# Reading a Cold Shock Protein Surface, One Side Chain at a Time

Our target is a putative cold shock protein from Piroplasmida, possibly one domain of a longer chain. Our binder is a small helical protein of 85 residues. Every structure and every change in binding discussed here comes from computation; none of it has been measured.

The target sequence: MTRLNGVCKWFNNKKGYGFITLENGEDVFVHQSEIYADGFRSLHENEKVELEVIMDNNRKKAIHVTGPNGTHVTGTNSHYGRNDNDKFNDGYNRY

The starting binder: SDEDDDEEIEELLALIIEMIEAIKNKDKETFERTLREFARRVTGFSRDELVRRVREKAPRVPGVDPDQVEMILGTALDLIEEENQ

The predicted pose of the binder on its target:
Amino acid sequence: MTRLNGVCKWFNNKKGYGFITLENGEDVFVHQSEIYADGFRSLHENEKVELEVIMDNNRKKAIHVTGPNGTHVTGTNSHYGRNDNDKFNDGYNRY
Amino acid sequence: SDEDDDEEIEELLALIIEMIEAIKNKDKETFERTLREFARRVTGFSRDELVRRVREKAPRVPGVDPDQVEMILGTALDLIEEENQ
């Protein structure tokens, strides 16, 4: 399993996709379904990520996208937290 | 004929290049708008035909990475197909 380092170029929350720039300068497509997030699956612009790249139907795409060392990504709602229950309330987006 | 199709392929290639620039400029609104225009213009081409024709012409465009063109073409076609489902 080959893990690559990348940086989120941009991500469209409404459409659920974006692009990650790999260390070699290539931009690779990412769909929200491949993002390892606590809550809403998104990426923040310039966020550092780890990923794998596969070829699917004539396109490269990112899979298994995580933060560094396999952590959850930060995403565009990093302040929202994880407060779907009342155990912690640190600015978490409950919607 | 092939020559009329060449003009359409060149116009499609210009849209692909515009999408590449939108990605580089972090301009997701322009990317989406250009993708919608691309979707309207690819009607009547098979995927395999488009890929072949773009592969032939992309190396002739100065300042453009043919591998990037091919990747964005594939991504655009996949996104269009997903929206039609």
């Amino acid at each position: 399993m080959t893990r690559l380092n990348g940086v989120c170029k941009w991500f469209n929350n409404k459409k659920g996709y974006g692009f990650i720039t790999l260390e070699n300068g290539e931009d690779v497509f990412v769909h929200q379904s491949e993002i390892y997030a606590d809550g809403f699956r998104s990426l923040h612009e310039n966020e550092k990520v780890e990923l794998e790249v596969i070829m699917d139907n004539n396109r490269k795409k990112a899979i298994h996208v995580t933060g560094p060392n396999g952590t959850h990504v930060t995403g565009t709602n990093s302040h929202y937290g994880r407060n779907d229950n009342d155990k912690f309330n640190d600015g978490y987006n409950r919607y | 004929s092939d020559e009329d199709d060449d003009e359409e392929i060149e116009e499609l290639l210009a849209l692909i290049i515009e999408m590449i620039e939108a990605i580089k400029n972090k301009d997701k609104e322009t990317f989406e708008r250009t993708l919608r225009e691309f979707a309207r213009r690819v009607t009547g081409f098979s995927r395999d035909e488009l890929v072949r024709r773009v592969r032939e012409k992309a190396p002739r465009v100065p300042g453009v990475d043919p591998d990037q063109v091919e990747m964005i073409l594939g991504t655009a076609l996949d996104l269009i197909e997903e929206e039609n489902q």

## The site and the starting contacts

Cold shock proteins typically use a surface rich in aromatic residues to bind single-stranded nucleic acids. The site here has that character: the target offers Trp10, Tyr17, Phe19 and Phe29, ringed by charged and polar residues such as Lys9, Lys15, Glu45, Asn58, Arg59 and Lys60.

In the starting model, the binder's Phe31, on helix 2, sits against Trp10, Tyr17 and Phe19. Nearby, Lys28 reaches Trp10 and Asn12, and Glu32 lies over Lys15. On helix 4, Leu79 covers Tyr17 and Phe29, while Asp78 and Glu83 form salt bridges with Arg59 and Lys15. Between helices 1 and 2, the loop residue Lys26 pairs with Glu45. We change this binder step by step, always working from the best design so far.

## Helix 1 and the start of helix 4

The first variant carries one mutation, lysine 24 to tryptophan, on helix 1. It is predicted to bind much more weakly, so the starting design stays in place. Lys24 has only a marginal contact with the target's Lys9. With tryptophan there, the model no longer places the binder reliably, so we can't read new contacts. A plausible reason is size: a large, flat ring may not fit where a slim, charged chain merely skirted the surface.

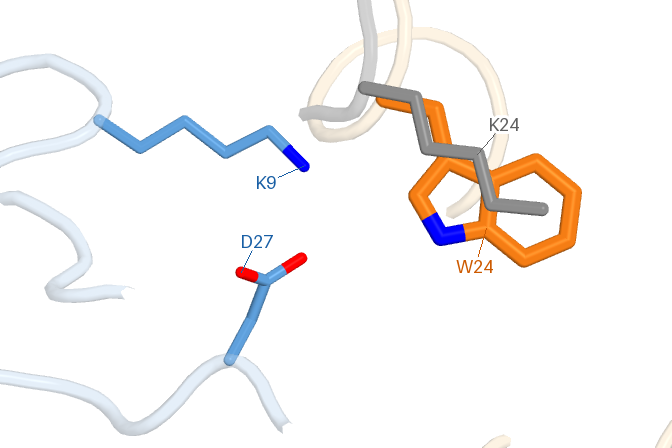
Lysine 24 to tryptophan, near target residues Lys9 and Asp27; the old side chain is gray, the new one orange and the target's residues blue. Here and below, any dashes link polar atoms that lie close in one sampled model; some don't hold up in repeat predictions, and the text doesn't count them.

Next comes glutamine 68 to leucine, on helix 4. This variant comes out behind in the prediction, and the starting design is kept. Gln68 lies at the edge of the target's Asp27, and Leu68 loses even that light touch. Elsewhere, the binder's Lys26 gains contact with Trp10 but gives up its hydrogen bond to Asn46. Leucine cannot hydrogen-bond through its side chain, which probably suits it poorly to a spot beside an acidic residue.

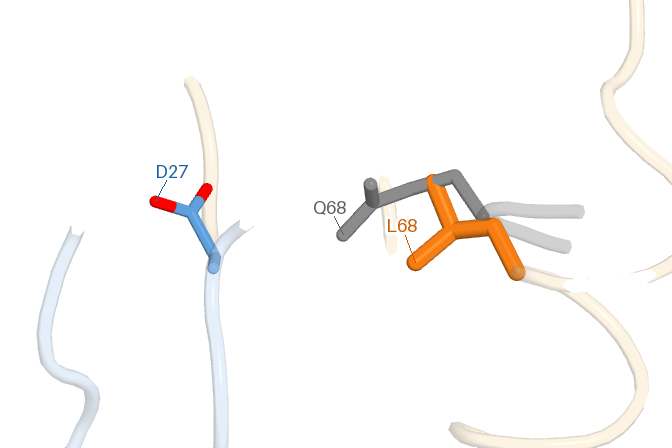
Glutamine 68 to leucine, with the target's Asp27.

## Helix 2 and helix 4 over the aromatic surface

Now two mutations together: lysine 28 to histidine on helix 2, and arginine 47 to lysine on helix 3. The modelled interaction gets weaker, and we stay with the starting design. Lys28 covers the target's Trp10 and Asn12 and hydrogen-bonds to the backbone of Phe11; His28 keeps only Trp10. Arg47 had a slight contact with Asn57, and Lys47 has none that lasts. The lost polar contacts may matter, but the pair can't tell us which mutation costs more.

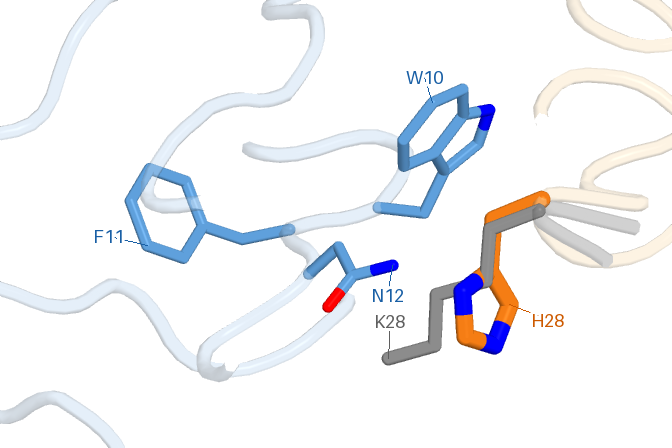
Lysine 28 to histidine, with the target's Trp10, Phe11 and Asn12.

The following variant changes phenylalanine 31 to leucine, in the middle of helix 2's contact surface. The prediction puts it far behind, and the best design so far doesn't change. Phe31 rests against three target aromatics, Trp10, Tyr17 and Phe19. Leu31 is still greasy, yet the model loses its confident placement of the binder. The likely lesson is that greasiness alone is not enough here, and that a flat aromatic ring suits these neighbours better.

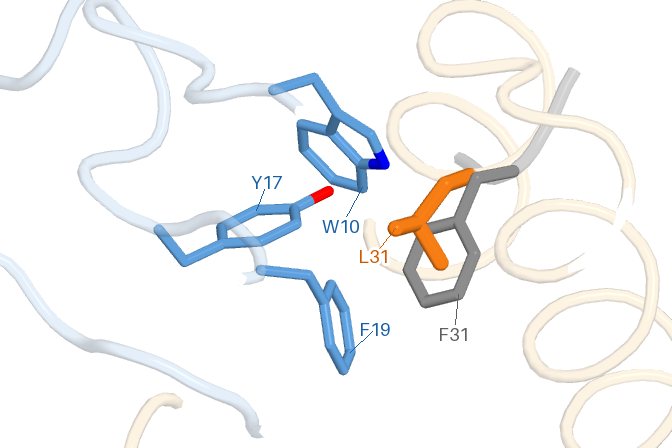
Phenylalanine 31 to leucine, with the target's Trp10, Tyr17 and Phe19.

On helix 4, we turn to leucine 79 to isoleucine. The predicted binding is essentially unchanged, so the starting design is retained. Both side chains cover the target's Tyr17 and Phe29. They are also equal in size and similarly greasy, which probably explains why the swap makes so little difference.

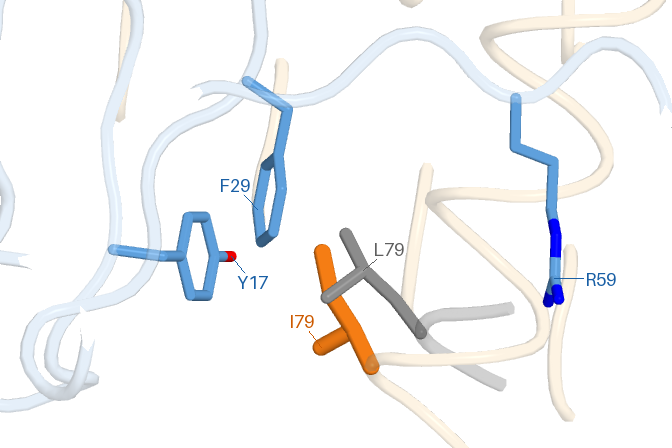
Leucine 79 to isoleucine, with the target's Tyr17, Phe29 and Arg59.

Back on helix 2, one variant combines lysine 28 to tyrosine with glutamate 32 to aspartate. It is predicted to bind much more weakly, and neither mutation is carried forward. Before the change, Lys28 touches Trp10 and Asn12 and bonds to the backbone of Phe11, while Glu32 hydrogen-bonds to Asn12 and Tyr17 and lies over Lys15. Afterwards there is no dependable pose to inspect. Aspartate keeps the negative charge on a shorter chain, so reach may be part of the problem, but the two effects can't be separated.

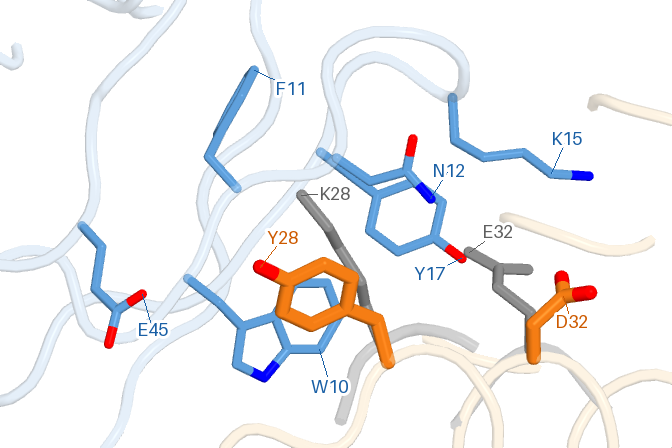
Lysine 28 to tyrosine and glutamate 32 to aspartate, with the target's Trp10, Phe11, Asn12, Lys15, Tyr17 and Glu45.

Position 31 returns with phenylalanine 31 to glutamine. The modelled interaction gets much weaker, and phenylalanine stays. Glutamine brings a polar group to the place where the ring met Trp10, Tyr17 and Phe19, and again the model finds no placement it trusts. A polar, non-aromatic chain is probably a poor match for those three aromatic neighbours.

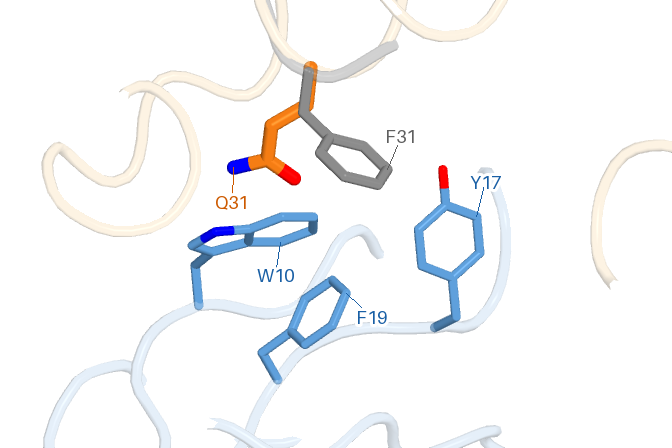
Phenylalanine 31 to glutamine, laid onto the earlier design's pose, with the target's Trp10, Tyr17 and Phe19.

The next pair is phenylalanine 31 to tryptophan with aspartate 78 to methionine, on helix 4. In the prediction it comes out level with the best design so far, which we keep. Trp31 holds all three aromatic contacts and adds a hydrogen bond to the target's Tyr17. Met78 gives up the salt bridge with Arg59 but still touches it, and reaches Phe29 too. Tryptophan's aromatic character likely lets it stand in for phenylalanine, though a gain at one position could be hiding a loss at the other.

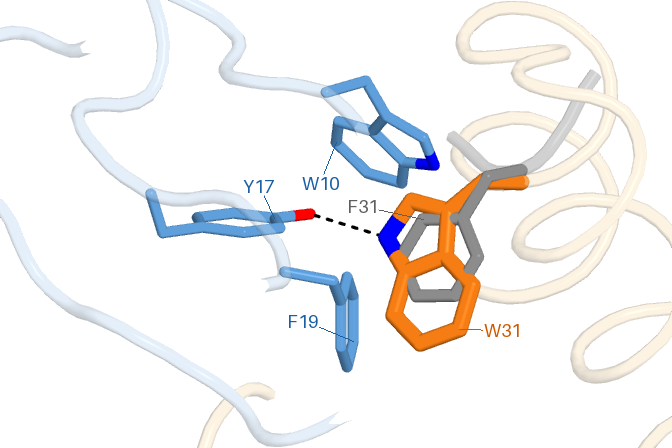
Phenylalanine 31 to tryptophan, with the target's Trp10, Tyr17 and Phe19.

Another pair follows: lysine 28 to proline and aspartate 78 to serine. This variant comes out ahead in the prediction and becomes the best design so far, so both mutations are carried forward. On paper it loses contacts: Pro28 keeps only Trp10, and Ser78 touches Arg59 without a salt bridge. Glu32 also drops its hydrogen bond to Asn12, while Arg47 settles against Asn57. That one gain hardly accounts for the result. Proline can stiffen the chain near the start of a helix, which may help, but the two mutations were not tested apart.

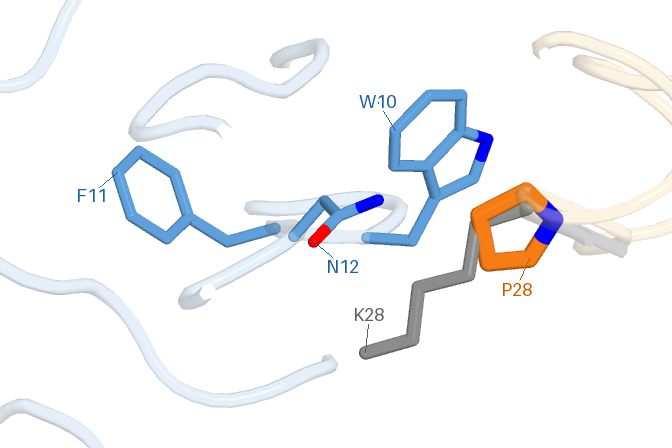
Lysine 28 to proline, with the target's Trp10, Phe11 and Asn12.

## The outer face of helix 1 and the polar rim

From this new design, we mutate aspartate 5 to serine, on helix 1. The predicted binding holds steady, and aspartate stays. Neither side chain has a lasting contact with the target. The model does lose Glu32's packing against Tyr17 and Glu70's hydrogen bond to Asn58, with no visible penalty. Distance from the target is the simplest explanation for the flat result.

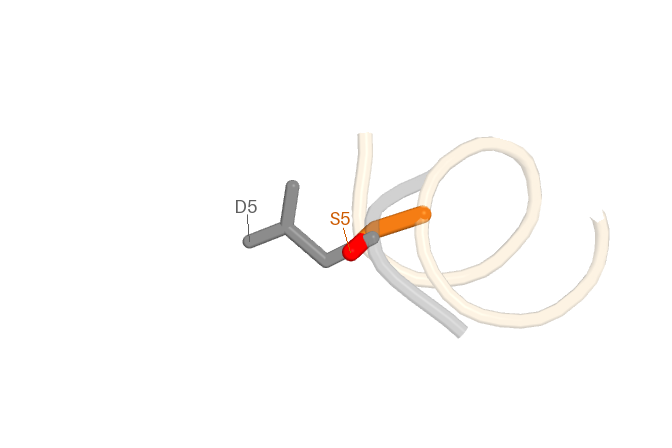
Aspartate 5 to serine, with no target residue close enough to be drawn.

At the rim, the mutation is glutamate 70 to arginine, on helix 4. It makes no real difference to the prediction, and glutamate is kept. Glu70 hydrogen-bonds to the target's Asn58; Arg70 only grazes it, and Arg47 lets go of its packing on Asn57. Asn58 carries no charge, so reversing the charge opposite it may simply matter little.

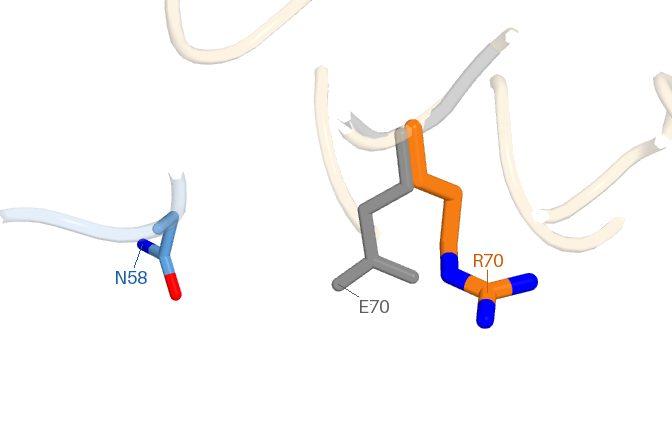
Glutamate 70 to arginine, with the target's Asn58.

Then glutamate 32 to phenylalanine, on helix 2. The variant ranks level with the best design so far, which again remains. Glu32 covers Lys15 and Tyr17 and hydrogen-bonds to Tyr17. Phe32 trades that bond for wider packing across Trp10, Asn12, Lys15 and Tyr17. Farther away, Lys26 loses its packing on Glu45, and contacts with Asn57 and Asn58 disappear. Aromatic packing seems to make up for the lost polar contacts, without adding anything overall.

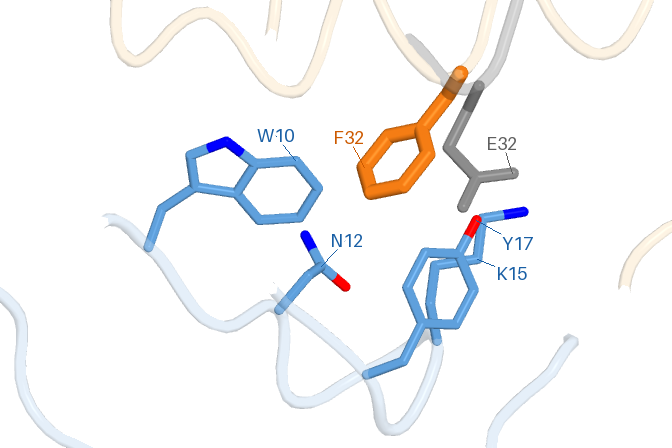
Glutamate 32 to phenylalanine, with the target's Trp10, Asn12, Lys15 and Tyr17.

## Helix 4 against the strands, and the far side of helix 3

In the middle of helix 4, threonine 75 becomes isoleucine. The modelled interaction gets weaker, so threonine stays. Both side chains pack against the target's Phe29, and Ser78 even gains a hydrogen bond to Arg59. On the other side, Arg47 loses its contacts with Asn57, including a hydrogen bond to the backbone, and Glu70 loses Asn58. The contacts don't settle the matter; isoleucine's extra bulk may be harder to accommodate.

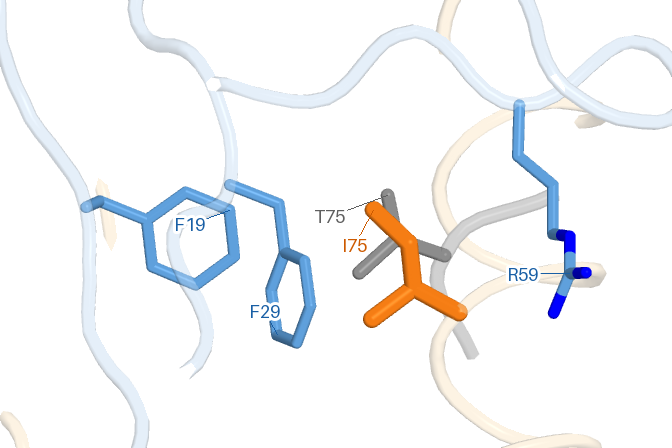
Threonine 75 to isoleucine, with the target's Phe19, Phe29 and Arg59.

One turn earlier on the same helix, the mutation is methionine 71 to asparagine. This variant is predicted to bind more tightly and becomes the best design so far. Met71 packs on the target's Lys60. Asn71 keeps that contact and adds hydrogen bonds to the backbone of Asp27 and Lys60. Packing by Glu32 on Tyr17 and by Arg47 on Asn57 is lost, as is Glu70's bond to Asn58. The new hydrogen bonds, which methionine's side chain did not provide, are the likeliest source of the gain.

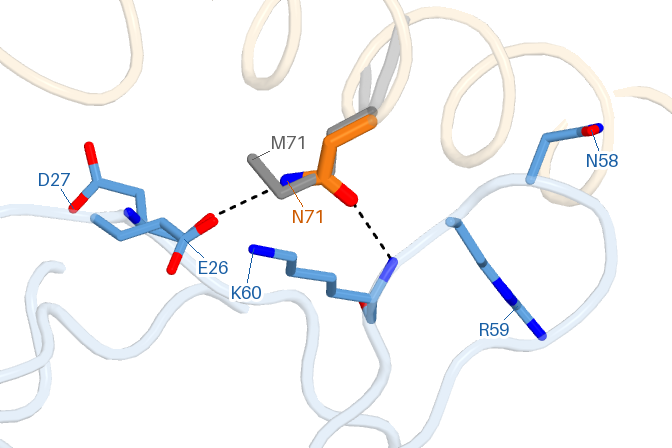
Methionine 71 to asparagine, with the target's Glu26, Asp27, Asn58, Arg59 and Lys60.

On helix 3, we replace glutamate 56 with alanine. The prediction barely moves, and glutamate stays. Neither residue has a lasting contact with the target. A salt bridge appears between the binder's Lys24 and the target's Asp27, but it brings no predicted benefit. The position's distance from the interface probably explains the tolerance.

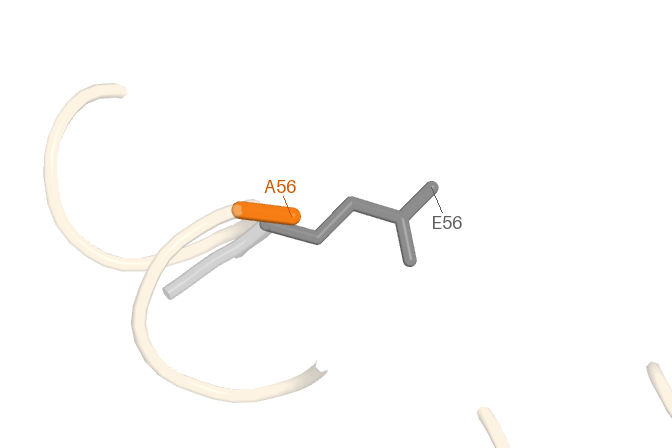
Glutamate 56 to alanine, with no target residue close enough to be drawn.

Finally, glutamine 68 to arginine, at the start of helix 4. It is predicted to bind about as well as the best design so far, and glutamine is kept. Gln68 brushes Glu26 and Asp27; Arg68 brushes those two and Gly25. Its positive charge suits the acidic neighbours, but such light contact probably limits what that charge can add.

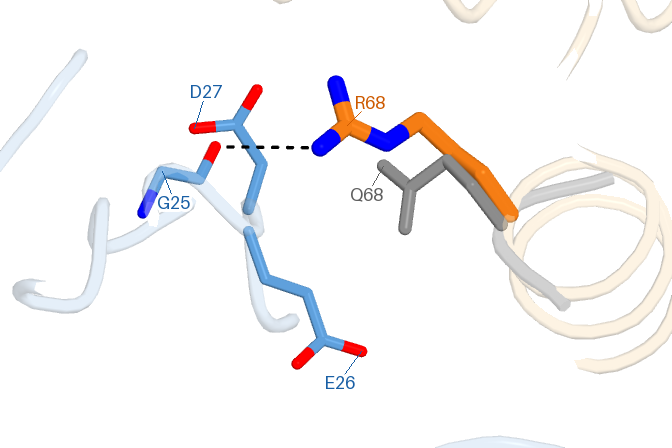
Glutamine 68 to arginine, with the target's Gly25, Glu26 and Asp27.

## The design we end with

The overall best is the starting binder with proline 28, serine 78 and asparagine 71. It is predicted to bind much more tightly than the start, and its modelled interface is a confident one.

The final binder: SDEDDDEEIEELLALIIEMIEAIKNKDPETFERTLREFARRVTGFSRDELVRRVREKAPRVPGVDPDQVENILGTALSLIEEENQ

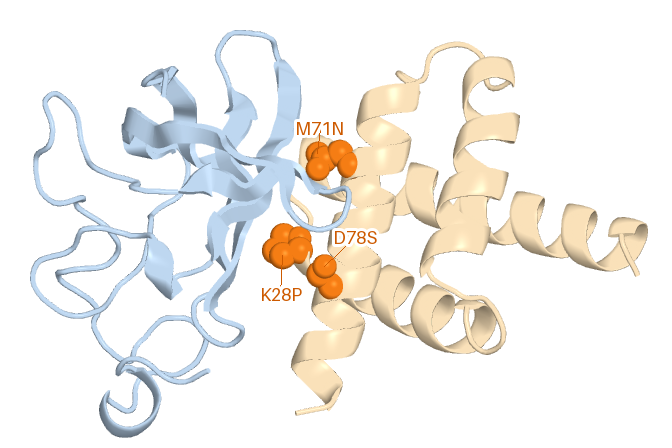
The whole final complex, with the target in pale blue, the binder in pale orange, and the side chains that differ from the start as orange spheres.

## What this target wants from a binder

At the centre, the predictions favor an aromatic residue at position 31, facing the target's Trp10, Tyr17 and Phe19. Phenylalanine works, tryptophan held level alongside a second change, and leucine and glutamine both fell far behind. Beside it, position 79 wants a mid-sized greasy chain over Tyr17 and Phe29, and leucine and isoleucine serve equally.

On helix 4, position 71 favors asparagine, which can touch Lys60 and hydrogen-bond to the target's backbone. Position 75 favors threonine over the bulkier isoleucine. Position 68 tolerates glutamine or arginine, but leucine is best avoided.

Some lessons stay tentative. Proline 28 and serine 78 are favored as a pair, with their separate shares unknown. Histidine and tyrosine at 28 did worse, each alongside another mutation. Position 32 accepts glutamate or phenylalanine; aspartate was tried only in a pair that fared badly.

Around the rim, the final model keeps Lys26 paired with Glu45, Glu83 with Lys15, and Glu82 with Arg59. Those binder residues were never varied, so keeping their charges is a sensible inference, not a tested rule. Tryptophan at position 24 is one to avoid. Positions 5, 56 and 70 tolerated the changes tried, so they look like freer places to adjust other properties.